# Side-chain changes in a minibinder against a bacterial nucleic acid-binding protein

The target is a bacterial nucleic acid-binding protein, or possibly one domain of it: MIVVSDTSPINNLAAINQLHLLQQLYEIVFIPEAVYRELTEPDFPVAGSIEVQTLDWIQTRTVTNRTVIKALADELDKGEAEAIALALELGADQVLIDERRGRRIAARLNLRYTGILGILVEAKNRGLISEVKPLLDALIDRAGFWVAAPLYSSVLQIVDEEKNKPPQD

The starting design is a three-helix minibinder of 67 residues: MTITQYLILIIKNAGLTEDEYKEALVELAVLALMYSDALEEGASQKEADDTYYQNTIRMIEEIIARR

Here is the predicted structure of the unmutated complex.
């Protein structure tokens, strides 16, 4: 299985000390040079920065087809454009993207994609975590991850972790 | 009942294997995110609901087709 990641899934999972889930789910994760730079070039601490430099299962690749990146540059930031271009170049089975514009483009290109919410659901399904809710709450509280209230509820319904169901109408 | 609860019931009744069902739940999380995106981008409730439903049905059909 070939999986390519944008910056946000790595940054967010590292921020809550759950980056290891990506290795357990996918074995190897590829990132483009732009994602590597976004995590390592800031002169302040960035969650995931040390990990992308040290973990052998996170592998940086240079995108060779710059034409695809140029075609996407008007719609996407550099990290997203390179992640999608790398996914196409490698024939990736999935691209990990948490930003709405990147998801929209991946869908338009018929690339399979998921984000951190789908990663948590799959981790629970495979028995790597027992509950999604504590990790989702940690993402919101510690990593600054934003999720609309209806989406939060939908995820908990999907994993059967709602504490108090609304009354049946 | 929320639309997500309704779609979970549809998935439960689709005759999927345990592994297919788990796959469907992961895909449903992605579809729920698309639904949330559509509403934030100004889709009407009806348009977003219809798309979410149709995408879920298509997802189930694709899972079954891989057999």
């Amino acid at each position: 299985m070939i999986v390519v990641s944008d910056t946000s899934p790595i940054n967010n999972l590292a921020a809550i000390n759950q980056l290891h889930l990506l290795q357990q789910l996918y074995e190897i994760v590829f990132i483009p040079e732009a994602v590597y730079r976004e995590l390592t070039e800031p002169d302040f601490p960035v969650a995931g920065s040390i990990e992308v430099q040290t973990l052998d299962w996170i592998q940086t690749r240079t995108v060779t087809n710059r034409t695809v990146i140029k075609a996407l540059a008007d719609e996407l930031d550099k990290g997203e454009a390179e992640a999608i271009a790398l996914a196409l170049e490698l024939g990736a089975d999935q691209v990990l993207i948490d930003e709405r514009r990147g998801r929209r483009i991946a869908a338009r290109l018929n690339l399979r994609y998921t984000g951190i919410l789908g990663i948590l659901v799959e981790a629970k399904n495979r028995g790597l975590i027992s509950e999604v809710k504590p990790l989702l709450d940690a993402l919101i509280d510690r990593a600054g991850f934003w999720v609309a209230a209806p989406l939060y509820s939908s995820v908990l319904q999907i994993v059967d972790e709602e504490k108090n169901k609304p009354p049946q109408d | 009942m929320t639309i997500t609860q309704y779609l979970i019931l549809i998935i439960k009744n689709a005759g999927l294997t345990e592994d297919e069902y788990k796959e469907a739940l992961v895909e449903l999380a992605v579809l729920a995110l698309m639904y949330s995106d559509a509403l934030e981008e100004g889709a009407s409730q009806k348009e977003a609901d219809d798309t979410y439903y149709q995408n879920t049905i298509r997802m189930i059909e694709e899972i079954i087709a891989r057999r």

The site on the target includes a nonpolar patch (Leu117, Gly118, Val121, Leu151 and Ile158), a positively charged helical stretch (Arg100, Arg103 and Arg104) and a loop bearing Arg112, Tyr113 and Thr114. The binder meets it mainly through its second helix. Throughout, residues numbered up to 67 are the binder's, and higher numbers are the target's.

Every structure and outcome here is computed, and none has been measured. Each mutant is compared with its parent, the best design up to that point.

## Ala29 to Val and Met34 to Lys

On helix 2, Ala29 grazes the target's Gly118, Val121 and Ile158, while Met34 rests on Tyr113. What happens when they become Val and Lys?

Predicted binding is stronger, and this mutant becomes the parent. Val29 settles against Leu117, Gly118, Val121 and Ile158, and Lys34 keeps the Tyr113 contact. Valine's extra methyl groups probably fill nonpolar space, though this pair alone cannot assign the credit.

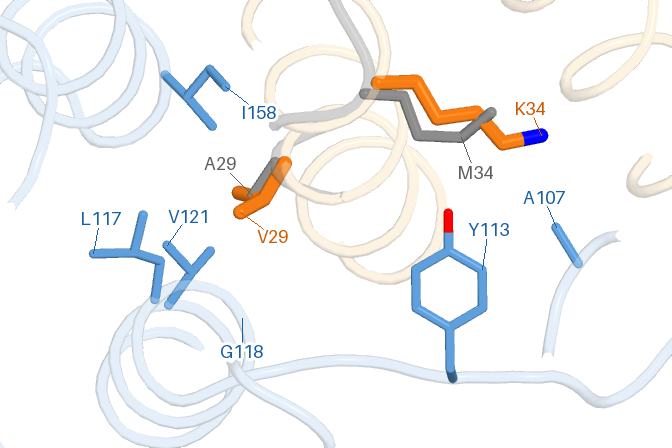
Ala29 to Val and Met34 to Lys near Tyr113, Leu117, Val121 and Ile158, with old side chains gray, new ones orange and target residues blue. In every panel, a dashed line is a polar contact in that particular model; the description keeps to bonds found in a majority of the models.

## Val29 to Ala and Arg66 to Lys

Val29 sits in the nonpolar patch, and Arg66, on helix 3, lies near the similarly charged Arg112. How does a mutant with Ala29 and Lys66 fare?

The modelled interaction gets weaker. Ala29 retains only Val121, and Lys66 has no lasting contact with the target. Lost packing seems a likelier cause than moving a positive charge away from an arginine.

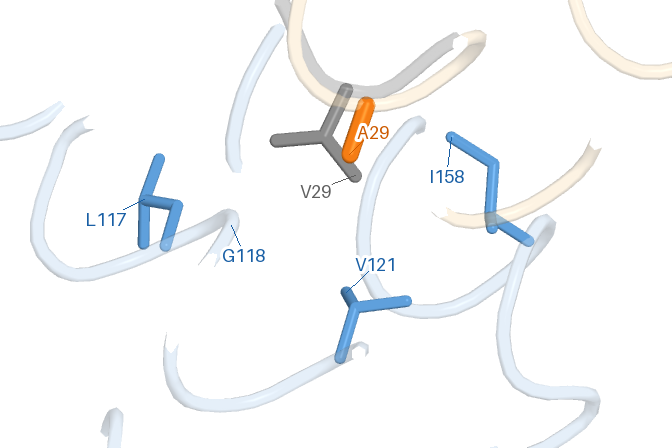
Val29 to Ala beside Leu117, Gly118, Val121 and Ile158.

## Asp49 to Ala and Arg66 to Lys

What if Arg66, near Arg112, becomes Lys while Asp49, which has no regular target partner, becomes Ala?

Predicted binding is about the same, so the parent stays. Neither new residue engages the target. Lys66 looks harmless here, which points to Ala29 as the previous mutant's problem.

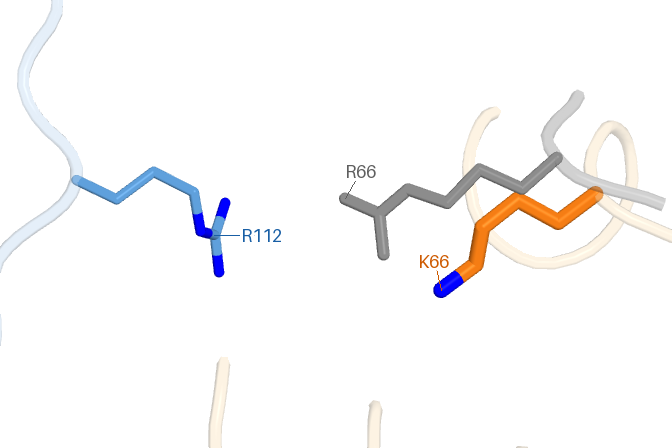
Arg66 to Lys, shown with the target's Arg112.

## Ile8 to Phe

Ile8, on helix 1, leans against Gln157 and Ile158. What does Phe do in its place?

It weakens the modelled interaction. Phe8 touches Ile158 but not Gln157, and Val29 loses Gly118. The flat, larger ring may fit this surface less well than branched isoleucine.

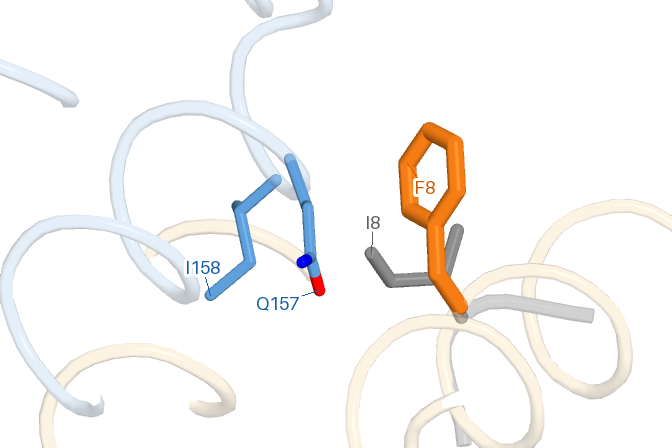
Ile8 to Phe next to Gln157 and Ile158.

## Lys22 to Ala and Leu25 to Tyr

Lys22 lies against Asn125, with hydrogen bonds involving each residue's backbone, and Leu25 touches Ile158. What follows from making them Ala and Tyr?

Predicted binding is weaker. Ala22 still touches Asn125 and bonds through its own backbone, but the bond to the target's backbone is gone. Tyr25 stays on Ile158, while Val29 loses Gly118. Either the missing bond or tyrosine's bulk could be responsible.

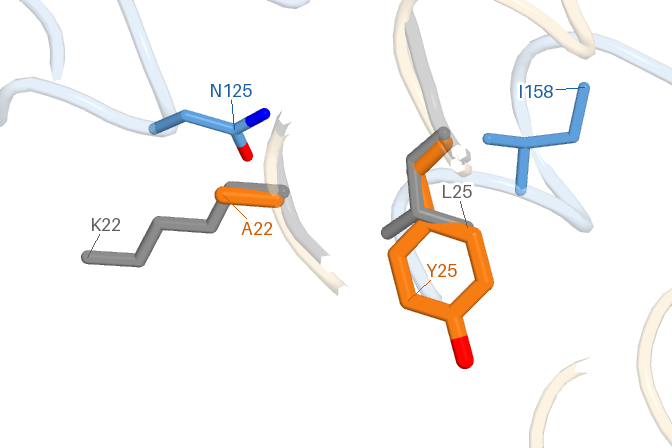
Lys22 to Ala and Leu25 to Tyr, with Asn125 and Ile158.

## Thr2 to His and Asp37 to Trp

Thr2, in the opening loop, hydrogen-bonds to Gln157. Asp37, on helix 2, touches Arg100 and forms a salt bridge with Arg103. How do His2 and Trp37 compare?

The modelled interaction gets weaker. His2 only brushes Gln157, and Trp37 lies against both arginines with no charge to offer. The contacts of Val29 with Gly118 and Ser36 with Leu151 also disappear. Losing the polar pairings plausibly hurts, but the mutations cannot be separated.

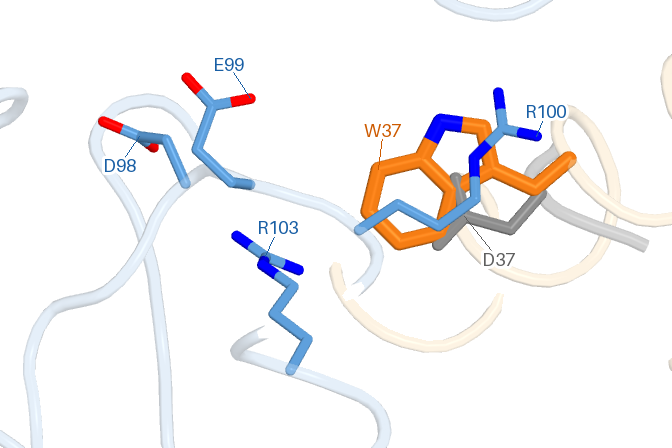
Asp37 to Trp near Arg100 and Arg103.

## Lys34 to Met

Lys34 rests on Tyr113. Does returning it to Met make a difference?

Predicted binding hardly moves, and the parent keeps Lys. Met34 makes only glancing contact with Tyr113. Since this mutant differs from the start by Val29 alone, valine appears to account for the first mutant's gain.

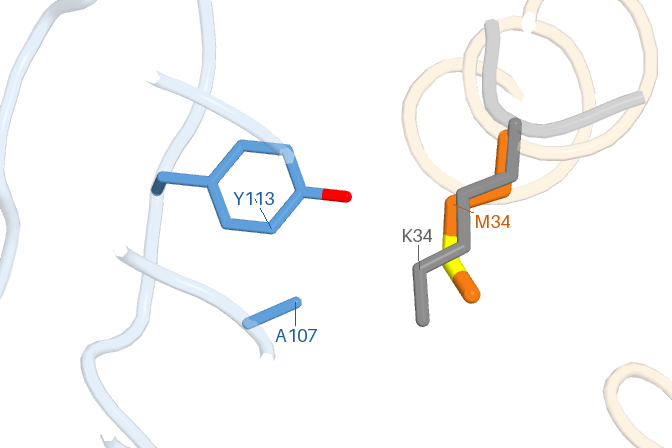
Lys34 to Met alongside Ala107 and Tyr113.

## Glu41 to Asp

In the parent, Glu41 on helix 2 lies along Arg100 and forms a salt bridge with it. What comes of shortening it to Asp?

The modelled interaction gets stronger, and Asp41 is carried forward. It pairs with both Arg100 and Arg104, although Val29 slips off Gly118. The shorter side chain may place its negative charge better in this particular design.

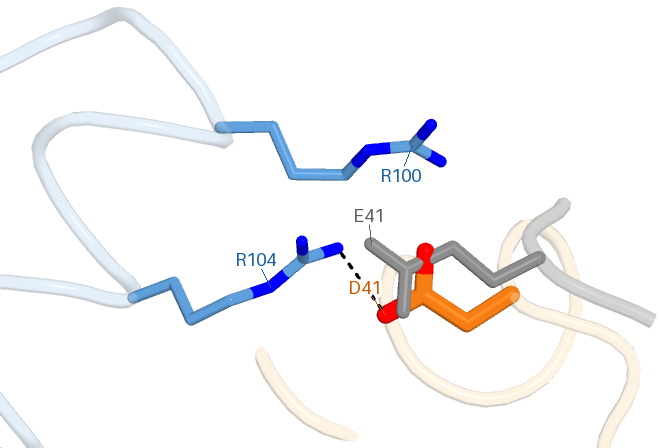
Glu41 to Asp with Arg100 and Arg104.

## Leu25 to Met and Asp37 to Tyr

Leu25 contacts Ile158, while Asp37 touches Arg100 and pairs with Arg103. What if they become Met and Tyr?

This mutant's predicted binding is weaker. Met25 keeps Ile158, and Tyr37 stays on Arg100 but trades the Arg103 salt bridge for a hydrogen bond. Elsewhere, Gln5 gains a hydrogen bond to Glu162 and Lys34 leaves Tyr113. As with Trp37, the lost charge is a reasonable suspect, again clouded by a second mutation.

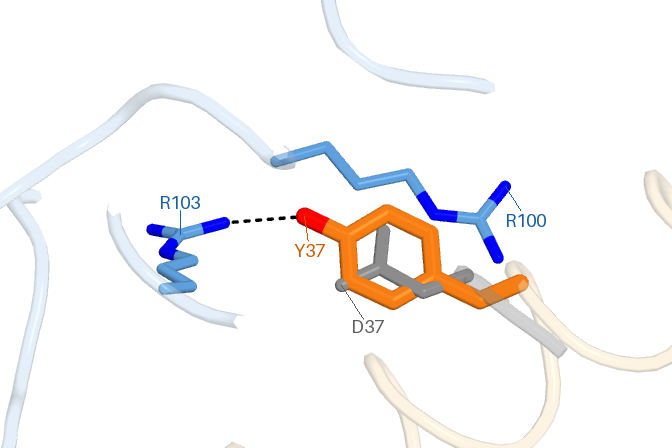
Asp37 to Tyr beside Arg100 and Arg103.

## Leu33 to Gln and Tyr35 to His

On helix 2, Leu33 presses against Arg103, and Tyr35 has no consistent target contact. What is the effect of Gln33 with His35?

Predicted binding is stronger, so both mutations join the parent. Gln33 still lies against Arg103, His35 remains unengaged, and Val29 regains Gly118. Polar glutamine may suit a charged neighbour better than leucine does, but the contacts give no clear explanation and neither mutation is tested alone.

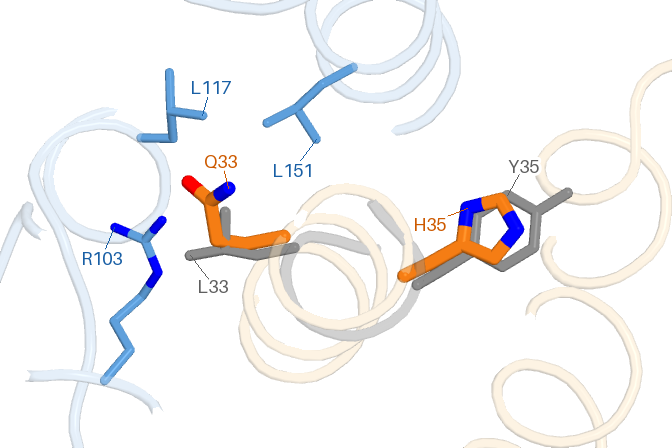
Leu33 to Gln and Tyr35 to His, with Arg103, Leu117 and Leu151.

## Glu27 to Gln

Glu27, on helix 2, forms a salt bridge with Arg112. What happens with Gln, similar in shape but uncharged?

The modelled interaction is essentially unchanged, and Glu27 stays. Gln27 has no persistent target contact, so this bridge seems to add little, perhaps because water competes for the loop arginine.

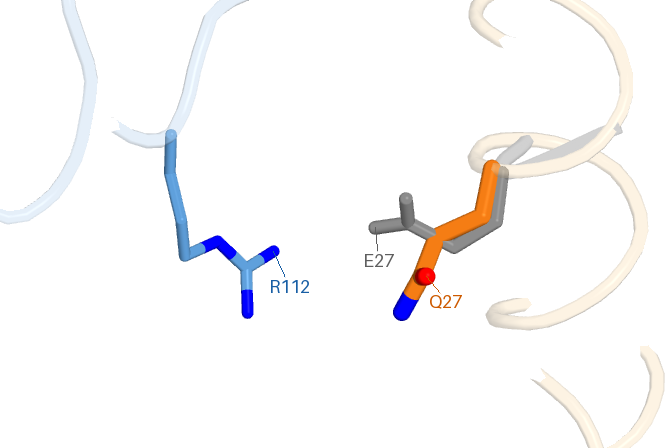
Glu27 to Gln, shown with Arg112.

## Glu27 to Asp and Val29 to Asp

Glu27 pairs with Arg112, and Val29 nestles among Leu117, Gly118, Val121 and Ile158. What if both become Asp?

Predicted binding is far weaker. The binder can no longer be placed reliably, so there are no new contacts to interpret. Because Glu27 can lose its bridge harmlessly, Asp29 is the likely cause: burying a charge among nonpolar groups strips away its water without supplying a partner.

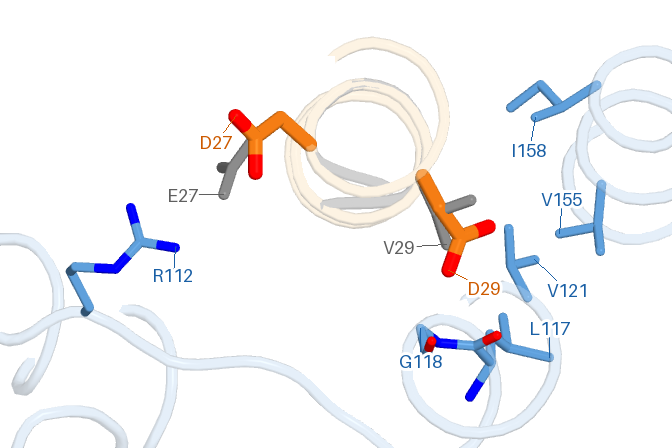
Glu27 to Asp and Val29 to Asp, overlaid on the parent's pose near Arg112, Leu117, Val121 and Ile158.

## Asp41 to Glu

In the current parent, Asp41 bridges only to Arg100. How does going back to Glu turn out?

Predicted binding stays about level, and Asp41 is retained. Glu41 lies along Arg100 and pairs with both it and Arg104. Aspartate's earlier edge may therefore depend on the surrounding sequence, and reaching Arg104 does not by itself explain it.

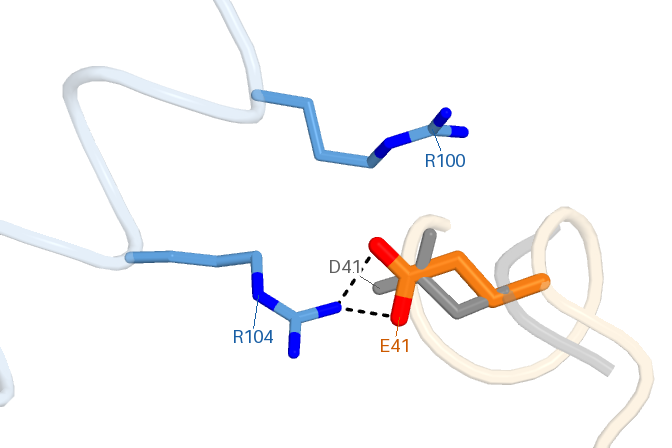
Asp41 to Glu with Arg100 and Arg104.

## Ala32 to Gly and Glu40 to Arg

On helix 2, Ala32 skims Leu151 and Ser154, while Glu40 pairs with Arg100 and touches Trp146. What do Gly32 and Arg40 do?

Together they make the modelled interaction weaker. Arg40 touches Trp146 and Arg100, setting like charges side by side. Gly32 just reaches Leu151, which Gln33 now contacts too. Repulsion is a likely cause, though glycine may also destabilize the helix.

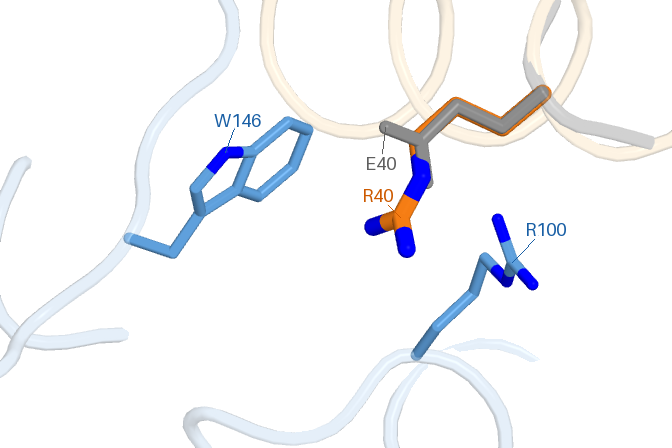
Glu40 to Arg beside Arg100 and Trp146.

## Val30 to Ser

Val30, on helix 2, sits against the target loop at Tyr113 and Thr114. Does a small, polar Ser change things?

There is little difference in predicted binding, and the parent keeps Val30. Ser30 makes no sustained contact, and Val29 loses Gly118. Packing against this loop appears dispensable.

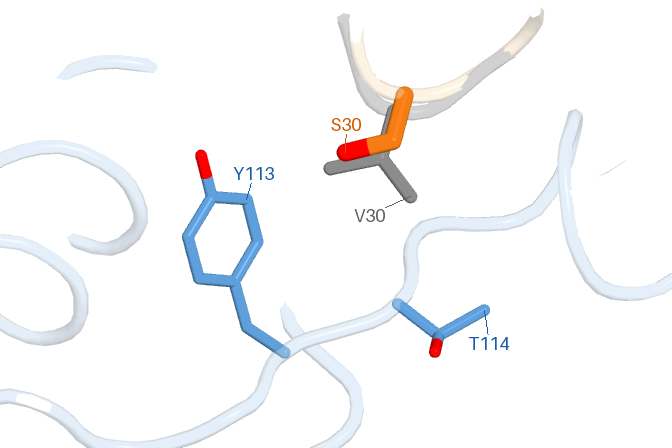
Val30 to Ser, shown with Tyr113 and Thr114.

## Val26 to Phe and Asp41 to Ser

Val26, on helix 2, touches Val121 and Glu122, and Asp41 pairs with Arg100. Where do Phe26 and Ser41 leave the design?

The modelled interaction gets weaker. Phe26 keeps Glu122 but exchanges Val121 for Thr114 and Gly118, and Val29 loses Gly118. Ser41 only grazes Arg100 and Arg104. The ring may crowd Val29, the missing charge may matter, or both.

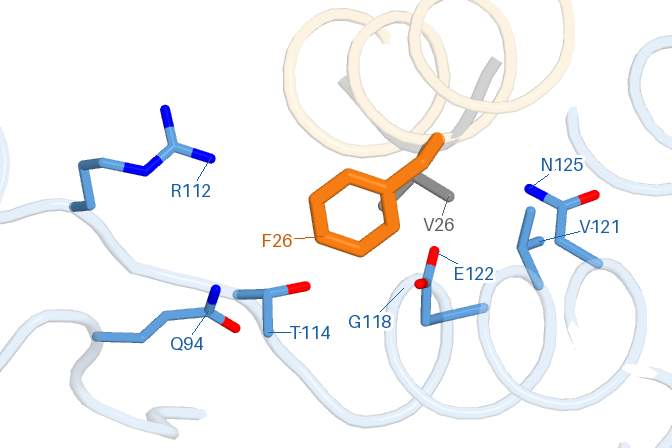
Val26 to Phe among Thr114, Gly118, Val121 and Glu122.

## Val29 to Ala and Asp41 to Glu

With Val29 in the nonpolar patch and Asp41 bridging to Arg100, what happens if they revert to Ala and Glu?

Predicted binding is weaker. Ala29 scarcely reaches Gly118, Val121 and Ile158, while Glu41 pairs with Arg100 and Arg104. Glu41 alone makes little difference in this parent, so the loss most likely comes from underfilling the patch.

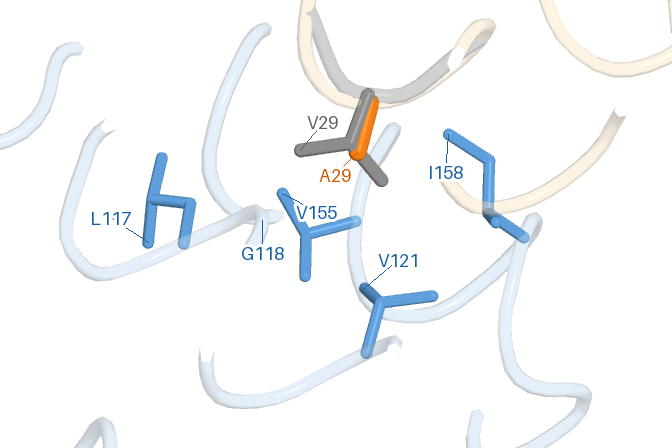
Val29 to Ala near Leu117, Gly118, Val121, Val155 and Ile158.

## Lys22 to Thr and Leu25 to Ile

Lys22 touches Asn125 and bonds to it through the backbone, and Leu25 rests on Ile158. How do Thr22 and Ile25 fare?

The modelled interaction holds roughly steady, and neither is kept. Thr22 hydrogen-bonds to Asn125 and also touches Glu122 and Arg126, while Ile25 meets Val121 and Asn125. Glu23 replaces Glu27 as the partner of Arg112, and Thr2 and Thr4 gain packing against Gln157, but Val26 loses Val121 and Val29 loses Ile158. The gains and losses may simply cancel.

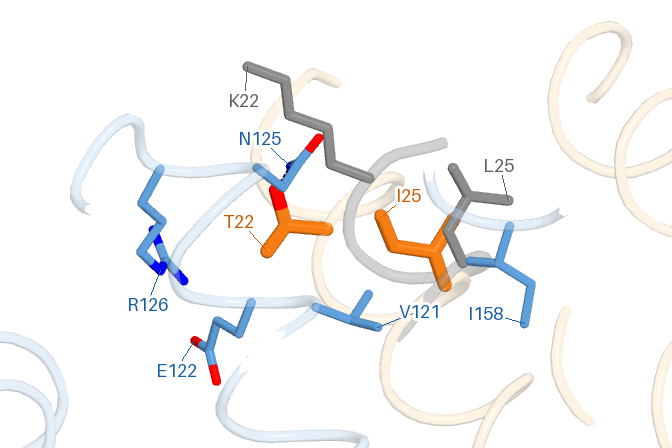
Lys22 to Thr and Leu25 to Ile, with Val121, Glu122, Asn125, Arg126 and Ile158.

## Lys22 to Ala and Leu28 to Met

Lys22 lies against Asn125, and Leu28, further along helix 2, against Ile158. What results when they become Ala and Met?

Predicted binding is weaker. Both new residues keep those contacts, including the backbone hydrogen bond to Asn125, so the contacts do not explain it. Both Ala22 mutants fall behind, hinting that alanine is too small here, but each carries another mutation.

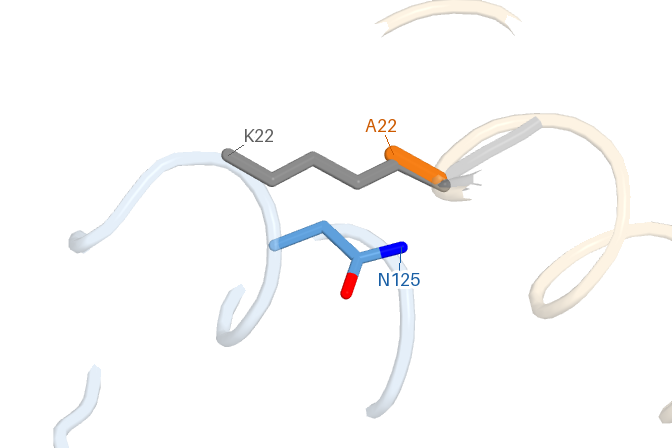
Lys22 to Ala next to Asn125.

## The design with Val29, Gln33, Lys34, His35 and Asp41

The best design overall is the parent that emerges from Leu33 to Gln and Tyr35 to His: MTITQYLILIIKNAGLTEDEYKEALVELVVLAQKHSDALEDGASQKEADDTYYQNTIRMIEEIIARR

It also carries Ala29 to Val, Met34 to Lys and Glu41 to Asp. Its predicted binding is far stronger than the starting design's, and its interface is modelled with confidence.

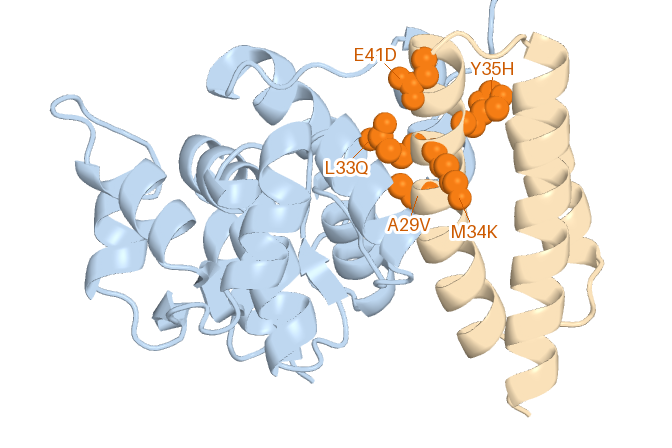
The final complex, with the target pale blue, the binder pale orange and side chains that differ from the start as orange spheres.

## What this target wants from a binder

Most clearly, the predictions favor a compact hydrophobic side chain at binder position 29, facing the target's Leu117, Gly118, Val121 and Ile158. Valine does better than alanine, and the mutant with aspartate there fares far worse. Aliphatic residues at 8, 25, 26 and 28 surround this contact, while Thr2, Thr4 and Lys22 add hydrogen bonds to Gln157, Ser154 and Asn125, respectively.

The predictions also favor acids at 37, 40 and 41, opposite the arginines around Arg100, although every mutant that removes one has a second change. Either Asp or Glu serves at 41 in the final design, and Gln33 with His35 is favored as a pair. Positions 27, 30 and 34, which face the target's loop, each tolerate the single mutation tried.

The changes to avoid, as modelled, are a charge in the nonpolar patch, a positive residue facing Arg100 and Phe at 8. On less direct evidence, the same goes for aromatic rings at 25, 26 or 37 and alanine at 22.